Side-chain swaps in a nanobody designed against HypA

The target was the bacterial hydrogenase maturation factor HypA: MHELSIALNLVEIVEEAARRAGAECVVAVHLRLGAMSGVVREALEFCFPLAAQDTLLADARLEIEMVPLVLACEPCGREVRPAKGSFRCPFCGTPSAQICQGRELEVSGIEVPDSEPTVEEAETSACSGSEMDDRPGTADGKRDVGR

The binder was a 126-residue nanobody, numbered sequentially along its chain, which began as: EVQLLESGGGLVQAGDSLRLSCAASGRTSSLNAMGWFRQAPGKEREFVAAISWSDGKTYYADSVKGRFTISRDNAKNTVYLQMNSLKPEDTAIYYCAAVNIFLSLGVDREKYYDYWGQGTQVTVSS

Here is the predicted structure of the unmutated complex.
């Protein structure tokens, strides 16, 4: 399945980035997915937990932002959002092959837990979902956990 | 499914400029970034520069920052590496690379790139 291969590559890339940042697990992966990427969102969402088994992403959420198709319409001199399944300007009807956005397959962010407290705390295994921090700092983790 | 072809390598003197090109063919609509790596004799392959396909943002290794410029031609699925103020240390085989899933955090890691060209030799004599 095409989406399973994509999920496996995504997990591998994200897991390596998380390890470089010193993280023991991944809370969430933020993905920008273009309408014209050739990737079916629901299939990728199905495949992701299968690909993530036995990895730092085993309990991670996959957060997908769909990126709509935007065309450049030369007669109108502007960018337009065509009707679903169309490559035509909705204002003048002219077909366009100039795609401004909609082909994305891009990791826009990776959420990891904050540093553990320094108090005496028993070693825990990889992340469990109930203990995740919802506010990972993309600003301070731009090199490791951001874009 | 995606093929990359480098061109523009050659022999130049220290201080000269050289422009490399990398043309992508095949299923290029799935590409989300392209870049350049280089390998000097006896050394590991190292990152040089990359450019994001979606927003045009550029990335450079510290050793080339200010001297090299990566750019792209959207219409031709081609990226260029303009190399100015060349030094003998820039002597290497330069490889073009491309990727389907872009992760800016790992842009400098060769294992994150799906497709590779055959390489073009750049030799800078002193």
């Amino acid at each position: 399945m095409h989406e399973l291969s994509i999920a496996l590559n995504l997990v591998e890339i994200v897991e390596e980035a998380a390890r470089r940042a010193g993280a023991e697990c991944v809370v969430a992966v933020h993905l920008r997915l273009g309408a014209m990427s050739g990737v079916v969102r629901e299939a990728l969402e199905f495949c992701f937990p299968l690909a993530a088994q036995d990895t730092l992403l085993a309990d991670a959420r996959l957060e997908i932002e769909m990126v709509p198709l935007v065309l450049a319409c030369e007669p109108c001199g502007r960018e337009v959002r065509p009707a679903k399944g169309s490559f035509r300007c909705p204002f003048c009807g002219t077909p366009s092959a100039q795609i401004c956005q909609g082909r994305e397959l891009e990791v826009s962010g990776i959420e990891v837990p904050d540093s553990e407290p320094t108090v005496e705390e028993a070693e825990t295994s990889a992340c469990s979902g109930s203990e995740m921090d919802d506010r990972p700092g993309t600003a301070d983790g731009k090199r490791d956990v951001g874009r | 499914e995606v093929q990359l072809l480098e061109s523009g390598g050659g022999l130049v003197q220290a201080g000269d400029s050289l422009r490399l090109s990398c043309a992508a063919s095949g299923r290029t609509s799935s590409l989300n970034a392209m870049g350049w790596f280089r390998q000097a004799p006896g050394k590991e392959r190292e990152f040089v520069a990359a450019i994001s396909w979606s927003d045009g943002k550029t990335y450079y290794a510290d050793s080339v920052k200010g001297r090299f410029t990566i750019s792209r031609d959207n219409a031709k699925n081609t990226v260029y590496l303009q190399m100015n103020s060349l030094k003998p240390e820039d002597t290497a085989i330069y490889y073009c690379a491309a990727v389907n899933i872009f992760l800016s955090l790992g842009v400098d890691r060769e294992k994150y790139y799906d497709y590779w060209g055959q390489g073009t030799q750049v030799t800078v004599s002193s």

The site on HypA comprised a helical stretch (Ile6, Asn9, Leu10, Ile13, Val14, Glu16, Ala17, Arg20), strand residues (Leu105, Glu106, Val107, Ile110) and the loop residues Arg103 and Glu104. All structures and binding outcomes were computed, and none came from experiment. Each step was compared with the parent sequence, meaning the best design up to that point. The starting nanobody could not be placed reliably on the target.

1. Binder Leu103 in CDR3, which had no dependable contacts, was changed to Asn. Under this swap, the predicted interface became weaker. The variant also lacked a reliable placement, but replacing a hydrocarbon side chain with a polar amide may have removed surface suited to burial.

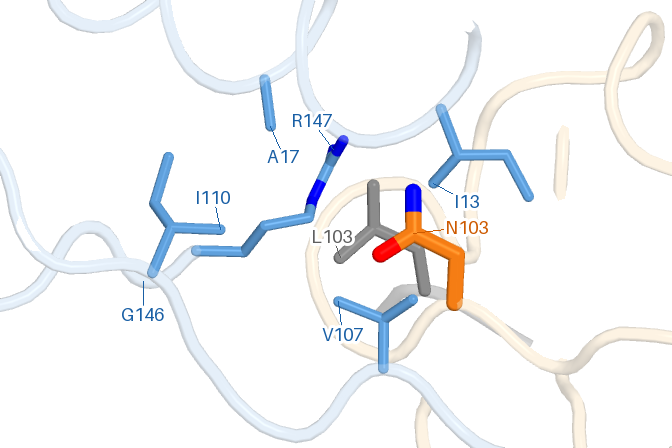
Binder Leu103 to Asn is shown near target Ile13, Ala17, Val107 and Ile110, with the old side chain gray, the new one orange and target residues blue. These views use one predicted model apiece and draw its polar contacts as dashes; the description keeps to bonds found in a majority of the models.

2. The next swap was Tyr112 to Ile, at a binder CDR3 position with no established partner. Its computed consequence was poorer binding. The placement remained uncertain; possibly a branched aliphatic side chain was a poor substitute for a flat ring with a polar edge.

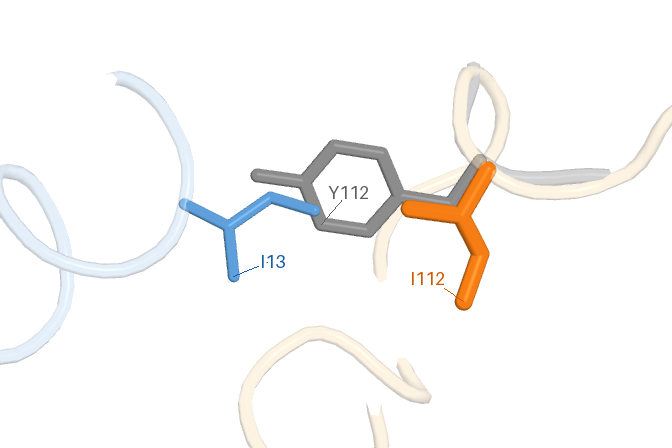
Binder Tyr112 to Ile is shown near target Ile13, with the old binder laid onto the new pose.

3. Binder Ser54 in CDR2 likewise had no assignable contacts. When Ser54 to Ala was introduced, predicted binding held about steady, and the swap was not kept. With the complex still unresolved, the step said little about the value of the hydroxyl.

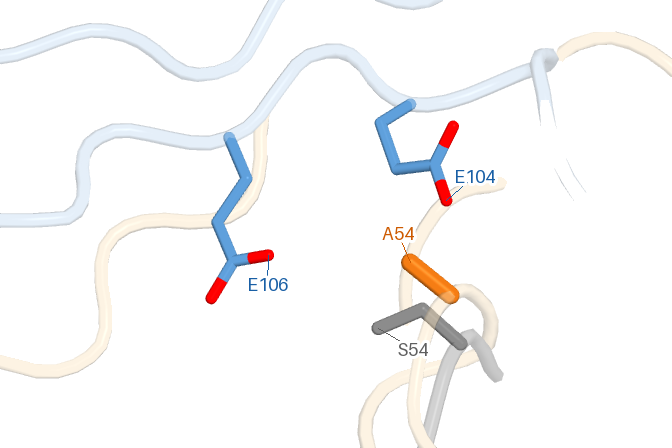
Binder Ser54 to Ala is shown near target Glu104 and Glu106.

4. Binder Leu105 in CDR3, whose partners were unknown, was replaced by Lys. On the modelled evidence, this made little difference to binding, and the parent sequence stood. No contacts could be trusted to explain why a positive charge was tolerated.

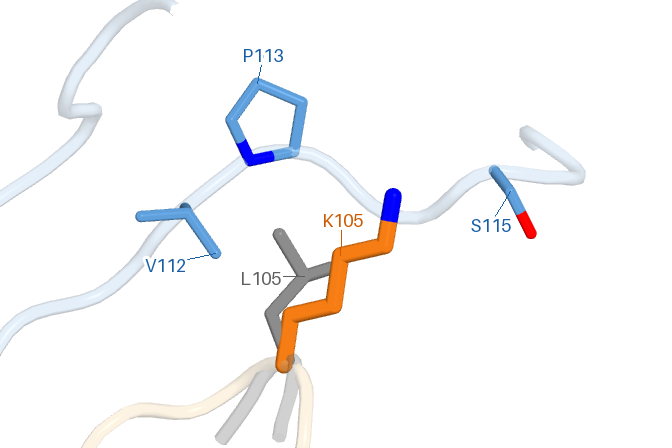
Binder Leu105 to Lys is shown near target Val112, Pro113 and Ser115, with the old binder laid onto the new pose.

5. In CDR1, binder Asn32 had no defined contact and was changed to Ile. Under this swap, the interface was predicted to weaken. The binder again found no settled position, though the loss of a side chain able to form hydrogen bonds was a plausible cause.

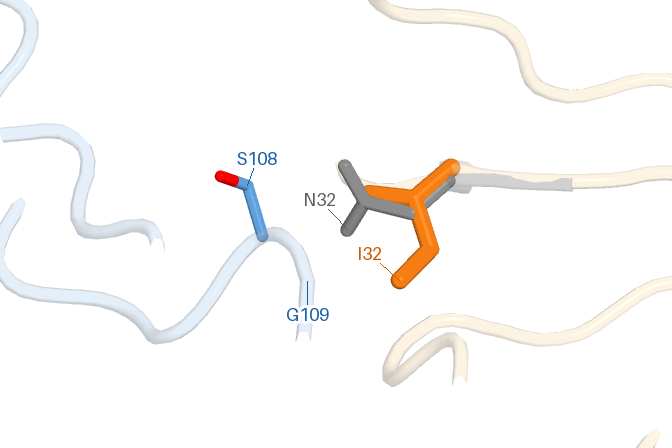
Binder Asn32 to Ile is shown near target Ser108 and Gly109, with the old binder laid onto the new pose.

6. This step combined Asn32 to Ser in CDR1 with Gly106 to Pro in CDR3, neither binder residue having a known partner. The computed consequence was a decline in binding, and the placement stayed doubtful. Proline may have denied the loop a shape that glycine allowed, but the effects of the swaps could not be separated.

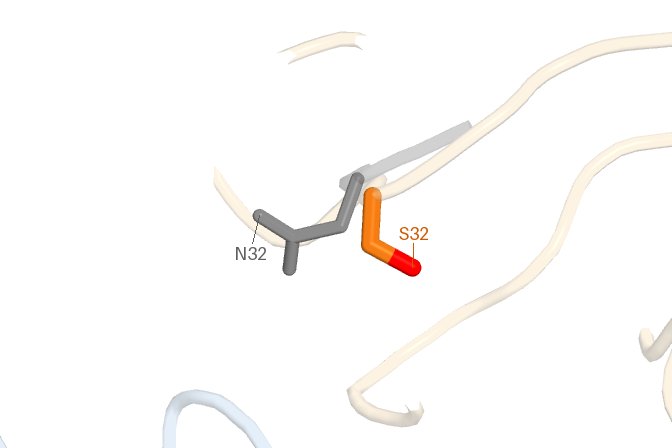
Binder Asn32 to Ser is shown with the old binder laid onto the new pose and no target residue close enough to draw.

7. Binder Ile101 in CDR3 had no contacts that could be specified. When Ile101 to Pro was introduced into the parent sequence, predicted binding fell. No reliable complex emerged. Proline offers less hydrophobic reach and restricts the backbone, and either property could have mattered.

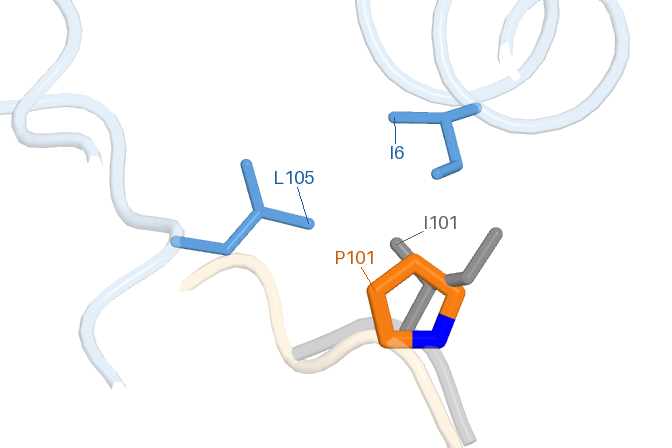
Binder Ile101 to Pro is shown near target Ile6 and Leu105, with the old binder laid onto the new pose.

8. Binder Tyr112, still without an assigned partner, was changed to Val. Judged from the models, this was a loss for binding. The position of the binder remained unclear, but the agreement with Ile suggested that branched hydrocarbon side chains did not suit this place.

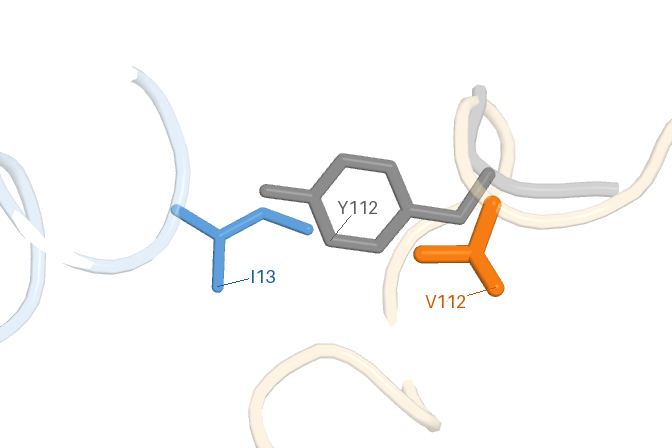
Binder Tyr112 to Val is shown near target Ile13, with the old binder laid onto the new pose.

9. Binder Lys57 in CDR2, with no established contacts, was replaced by Trp. Under this swap, the predicted interface became neither clearly stronger nor weaker, so Lys was retained. The large aromatic ring gave the binder no dependable foothold.

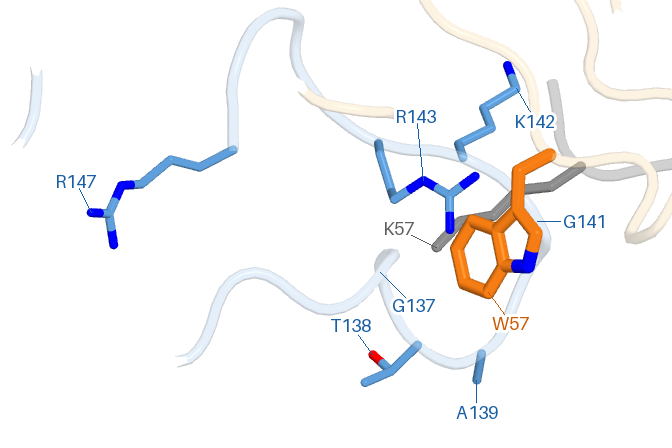
Binder Lys57 to Trp is shown near target Thr138, Ala139, Lys142, Arg143 and Arg147.

10. The swap examined here was Leu103 to Arg, with the binder leucine's partners still undefined. Its modelled consequence was worse binding, again without a secure placement. Since both a neutral amide and a charged side chain had fared worse than Leu, the position probably called for hydrophobic character.

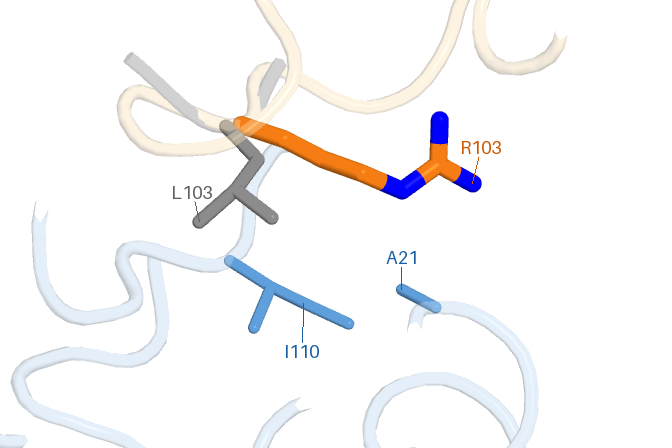
Binder Leu103 to Arg is shown near target Ala21 and Ile110, with the old binder laid onto the new pose.

11. Binder Tyr112 had no identifiable contact in the starting design. When Tyr112 to His was introduced, predicted binding improved, and the variant became the parent sequence. The nanobody could now be placed with confidence, with His112 just brushing target Ile13. So light a contact did not explain the gain. Unlike Ile and Val, however, His kept a flat ring with polar atoms, and it may have fitted beside the helix better than the longer Tyr.

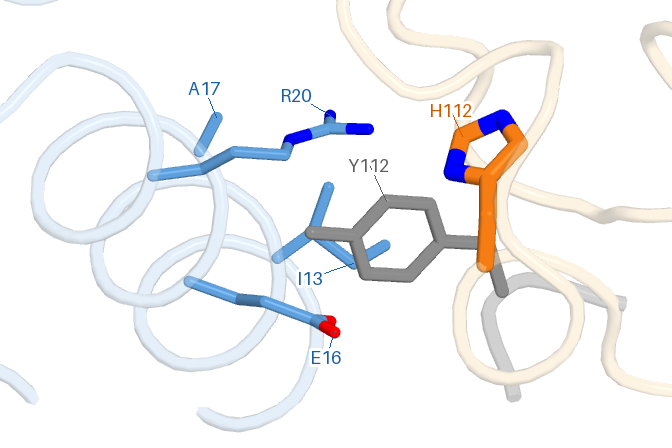
Binder Tyr112 to His is shown near target Ile13, Glu16, Ala17 and Arg20.

12. Binder Leu105 was changed to Val. The leucine had hydrogen-bonded through its backbone to target Arg20 and rested against Val145 and Gly146 in the target's C-terminal tail. By the computed comparison, the swap was a loss for binding. Val kept the hydrogen bond and the Gly146 contact but no longer reached Val145. Side-chain length may have mattered, which would also fit the earlier tolerance of Lys, although that was seen in a different parent sequence.

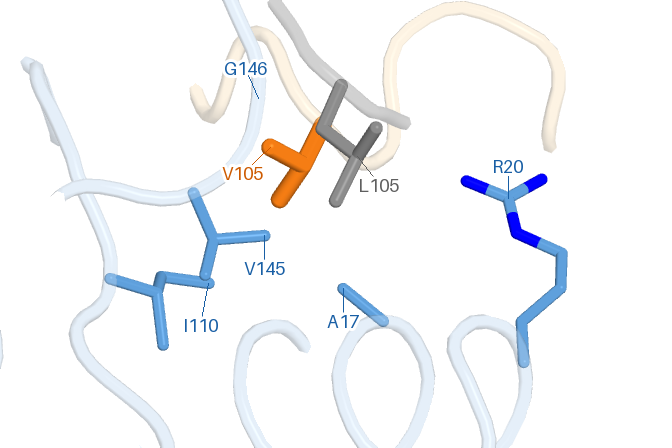
Binder Leu105 to Val is shown near target Ala17, Arg20, Ile110, Val145 and Gly146.

13. Binder Asp114 in CDR3, which made no lasting contact with the target, was changed to Asn. Under this swap, the predicted interface became far stronger, and the change was carried forward. Asn114 formed a hydrogen bond to target Asn9. Elsewhere, an unfavorable approach between binder Asp55 and target Glu106, both negative, disappeared. An amide can donate as well as accept hydrogen bonds, which probably suited Asn9, and shedding a negative charge may also have helped at a site bearing several glutamates.

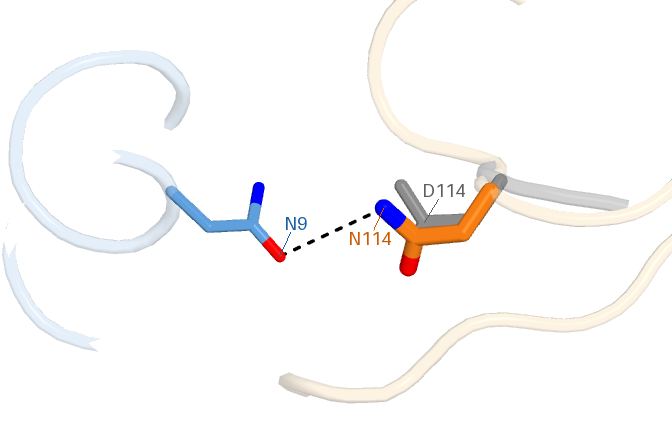
Binder Asp114 to Asn is shown near target Asn9.

14. This step paired Asn32 to Ser with Ser104 to Pro. Binder Asn32 had hydrogen-bonded to the backbone of target Leu105 and lain against that residue, while binder Ser104 in CDR3 had no persistent partner. The predicted consequence was poorer binding. Ser32 preserved the hydrogen bond but not the packing, Pro104 met target Glu106, and binder Arg109 lost its packing against target Glu16. That distant loss suggested that proline had shifted CDR3, although neither swap was tested alone.

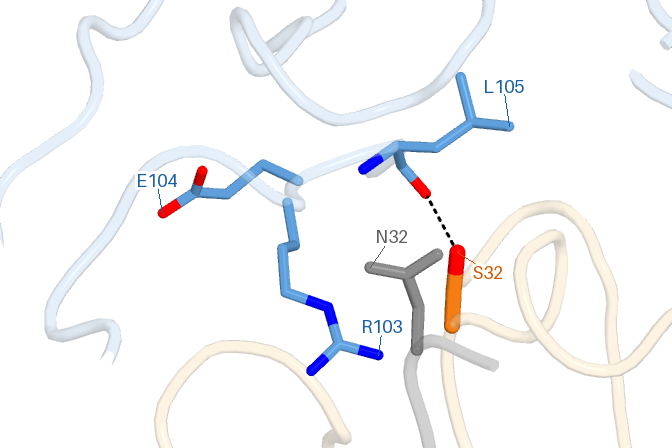
Binder Asn32 to Ser is shown near target Arg103, Glu104 and Leu105.

15. Asn32 to Ser was next combined with Asn100 to Leu. Binder Asn32 had made the same hydrogen bond and packing with target Leu105, and binder Asn100 in CDR3 had only grazed target Asn9 and Leu105. When both swaps were introduced, modelled binding improved, and both were kept. Ser32 again held only the hydrogen bond, and Leu100 grazed the same residues as before, so the contacts did not account for the gain. Leu may have suited the nonpolar surroundings of target Leu105, but neither swap could be credited alone. The result did make the prolines the likelier liabilities in steps 6 and 14.

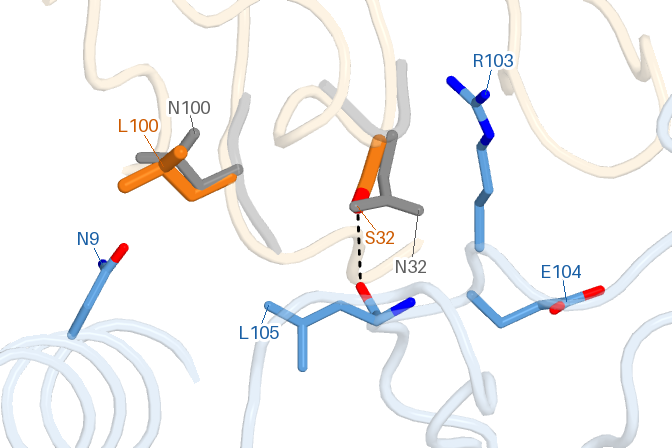
Binder Asn32 to Ser and Asn100 to Leu are shown near target Asn9, Arg103, Glu104 and Leu105.

The best design carried Asn32 to Ser, Asn100 to Leu, Tyr112 to His and Asp114 to Asn. It had a confidently modelled interface and was predicted to bind far better than the starting nanobody: EVQLLESGGGLVQAGDSLRLSCAASGRTSSLSAMGWFRQAPGKEREFVAAISWSDGKTYYADSVKGRFTISRDNAKNTVYLQMNSLKPEDTAIYYCAAVLIFLSLGVDREKHYNYWGQGTQVTVSS

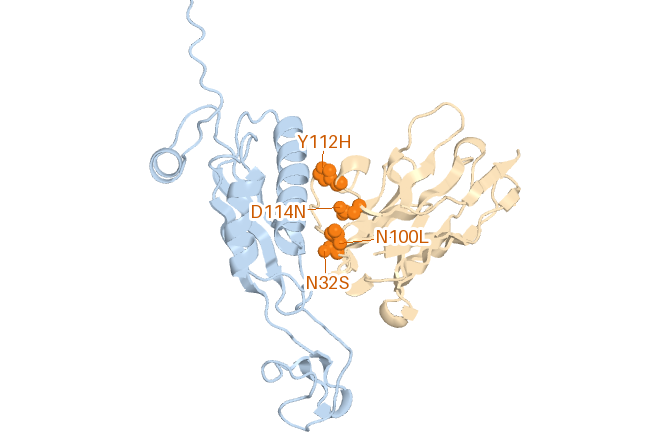
The whole final complex is shown with the target pale blue, the binder pale orange and the side chains that differ from the start as orange spheres.

Taken together, the predictions favored a hydrophobic center supplied by CDR3. Binder Ile101 lay against target Ile6, Asn9, Leu10, Ile13 and Leu105, and binder Leu103 against target Ile13, Val107 and Ile110. Between them, binder Phe102 paired its backbone with target Leu105 and Val107 and rested on Glu106.

Around this center, the models favored matched polar partners. On the target helix, Asn9 took a hydrogen bond from the neutral amide of binder Asn114. The compact ring of binder His112 now packed against Ile13 and hydrogen-bonded to Glu16. Binder Asp108 and Arg109 formed salt bridges with target Arg20 and Glu16, respectively, although Arg109 also came close to the like-charged Arg20, which hydrogen-bonded to the backbone of binder Leu105. On the strand side, binder Ser32 bonded to the backbone of target Leu105, and binder Ser54 touched Glu104 and bonded to Glu106.

The predictions disfavored polar or charged side chains at binder position 103, branched aliphatic ones at 32 and 112, shortening Leu105 to Val, and a negative charge at 114. Every design with a new proline in CDR3 also fared worse, although only the proline at 101 was tested alone.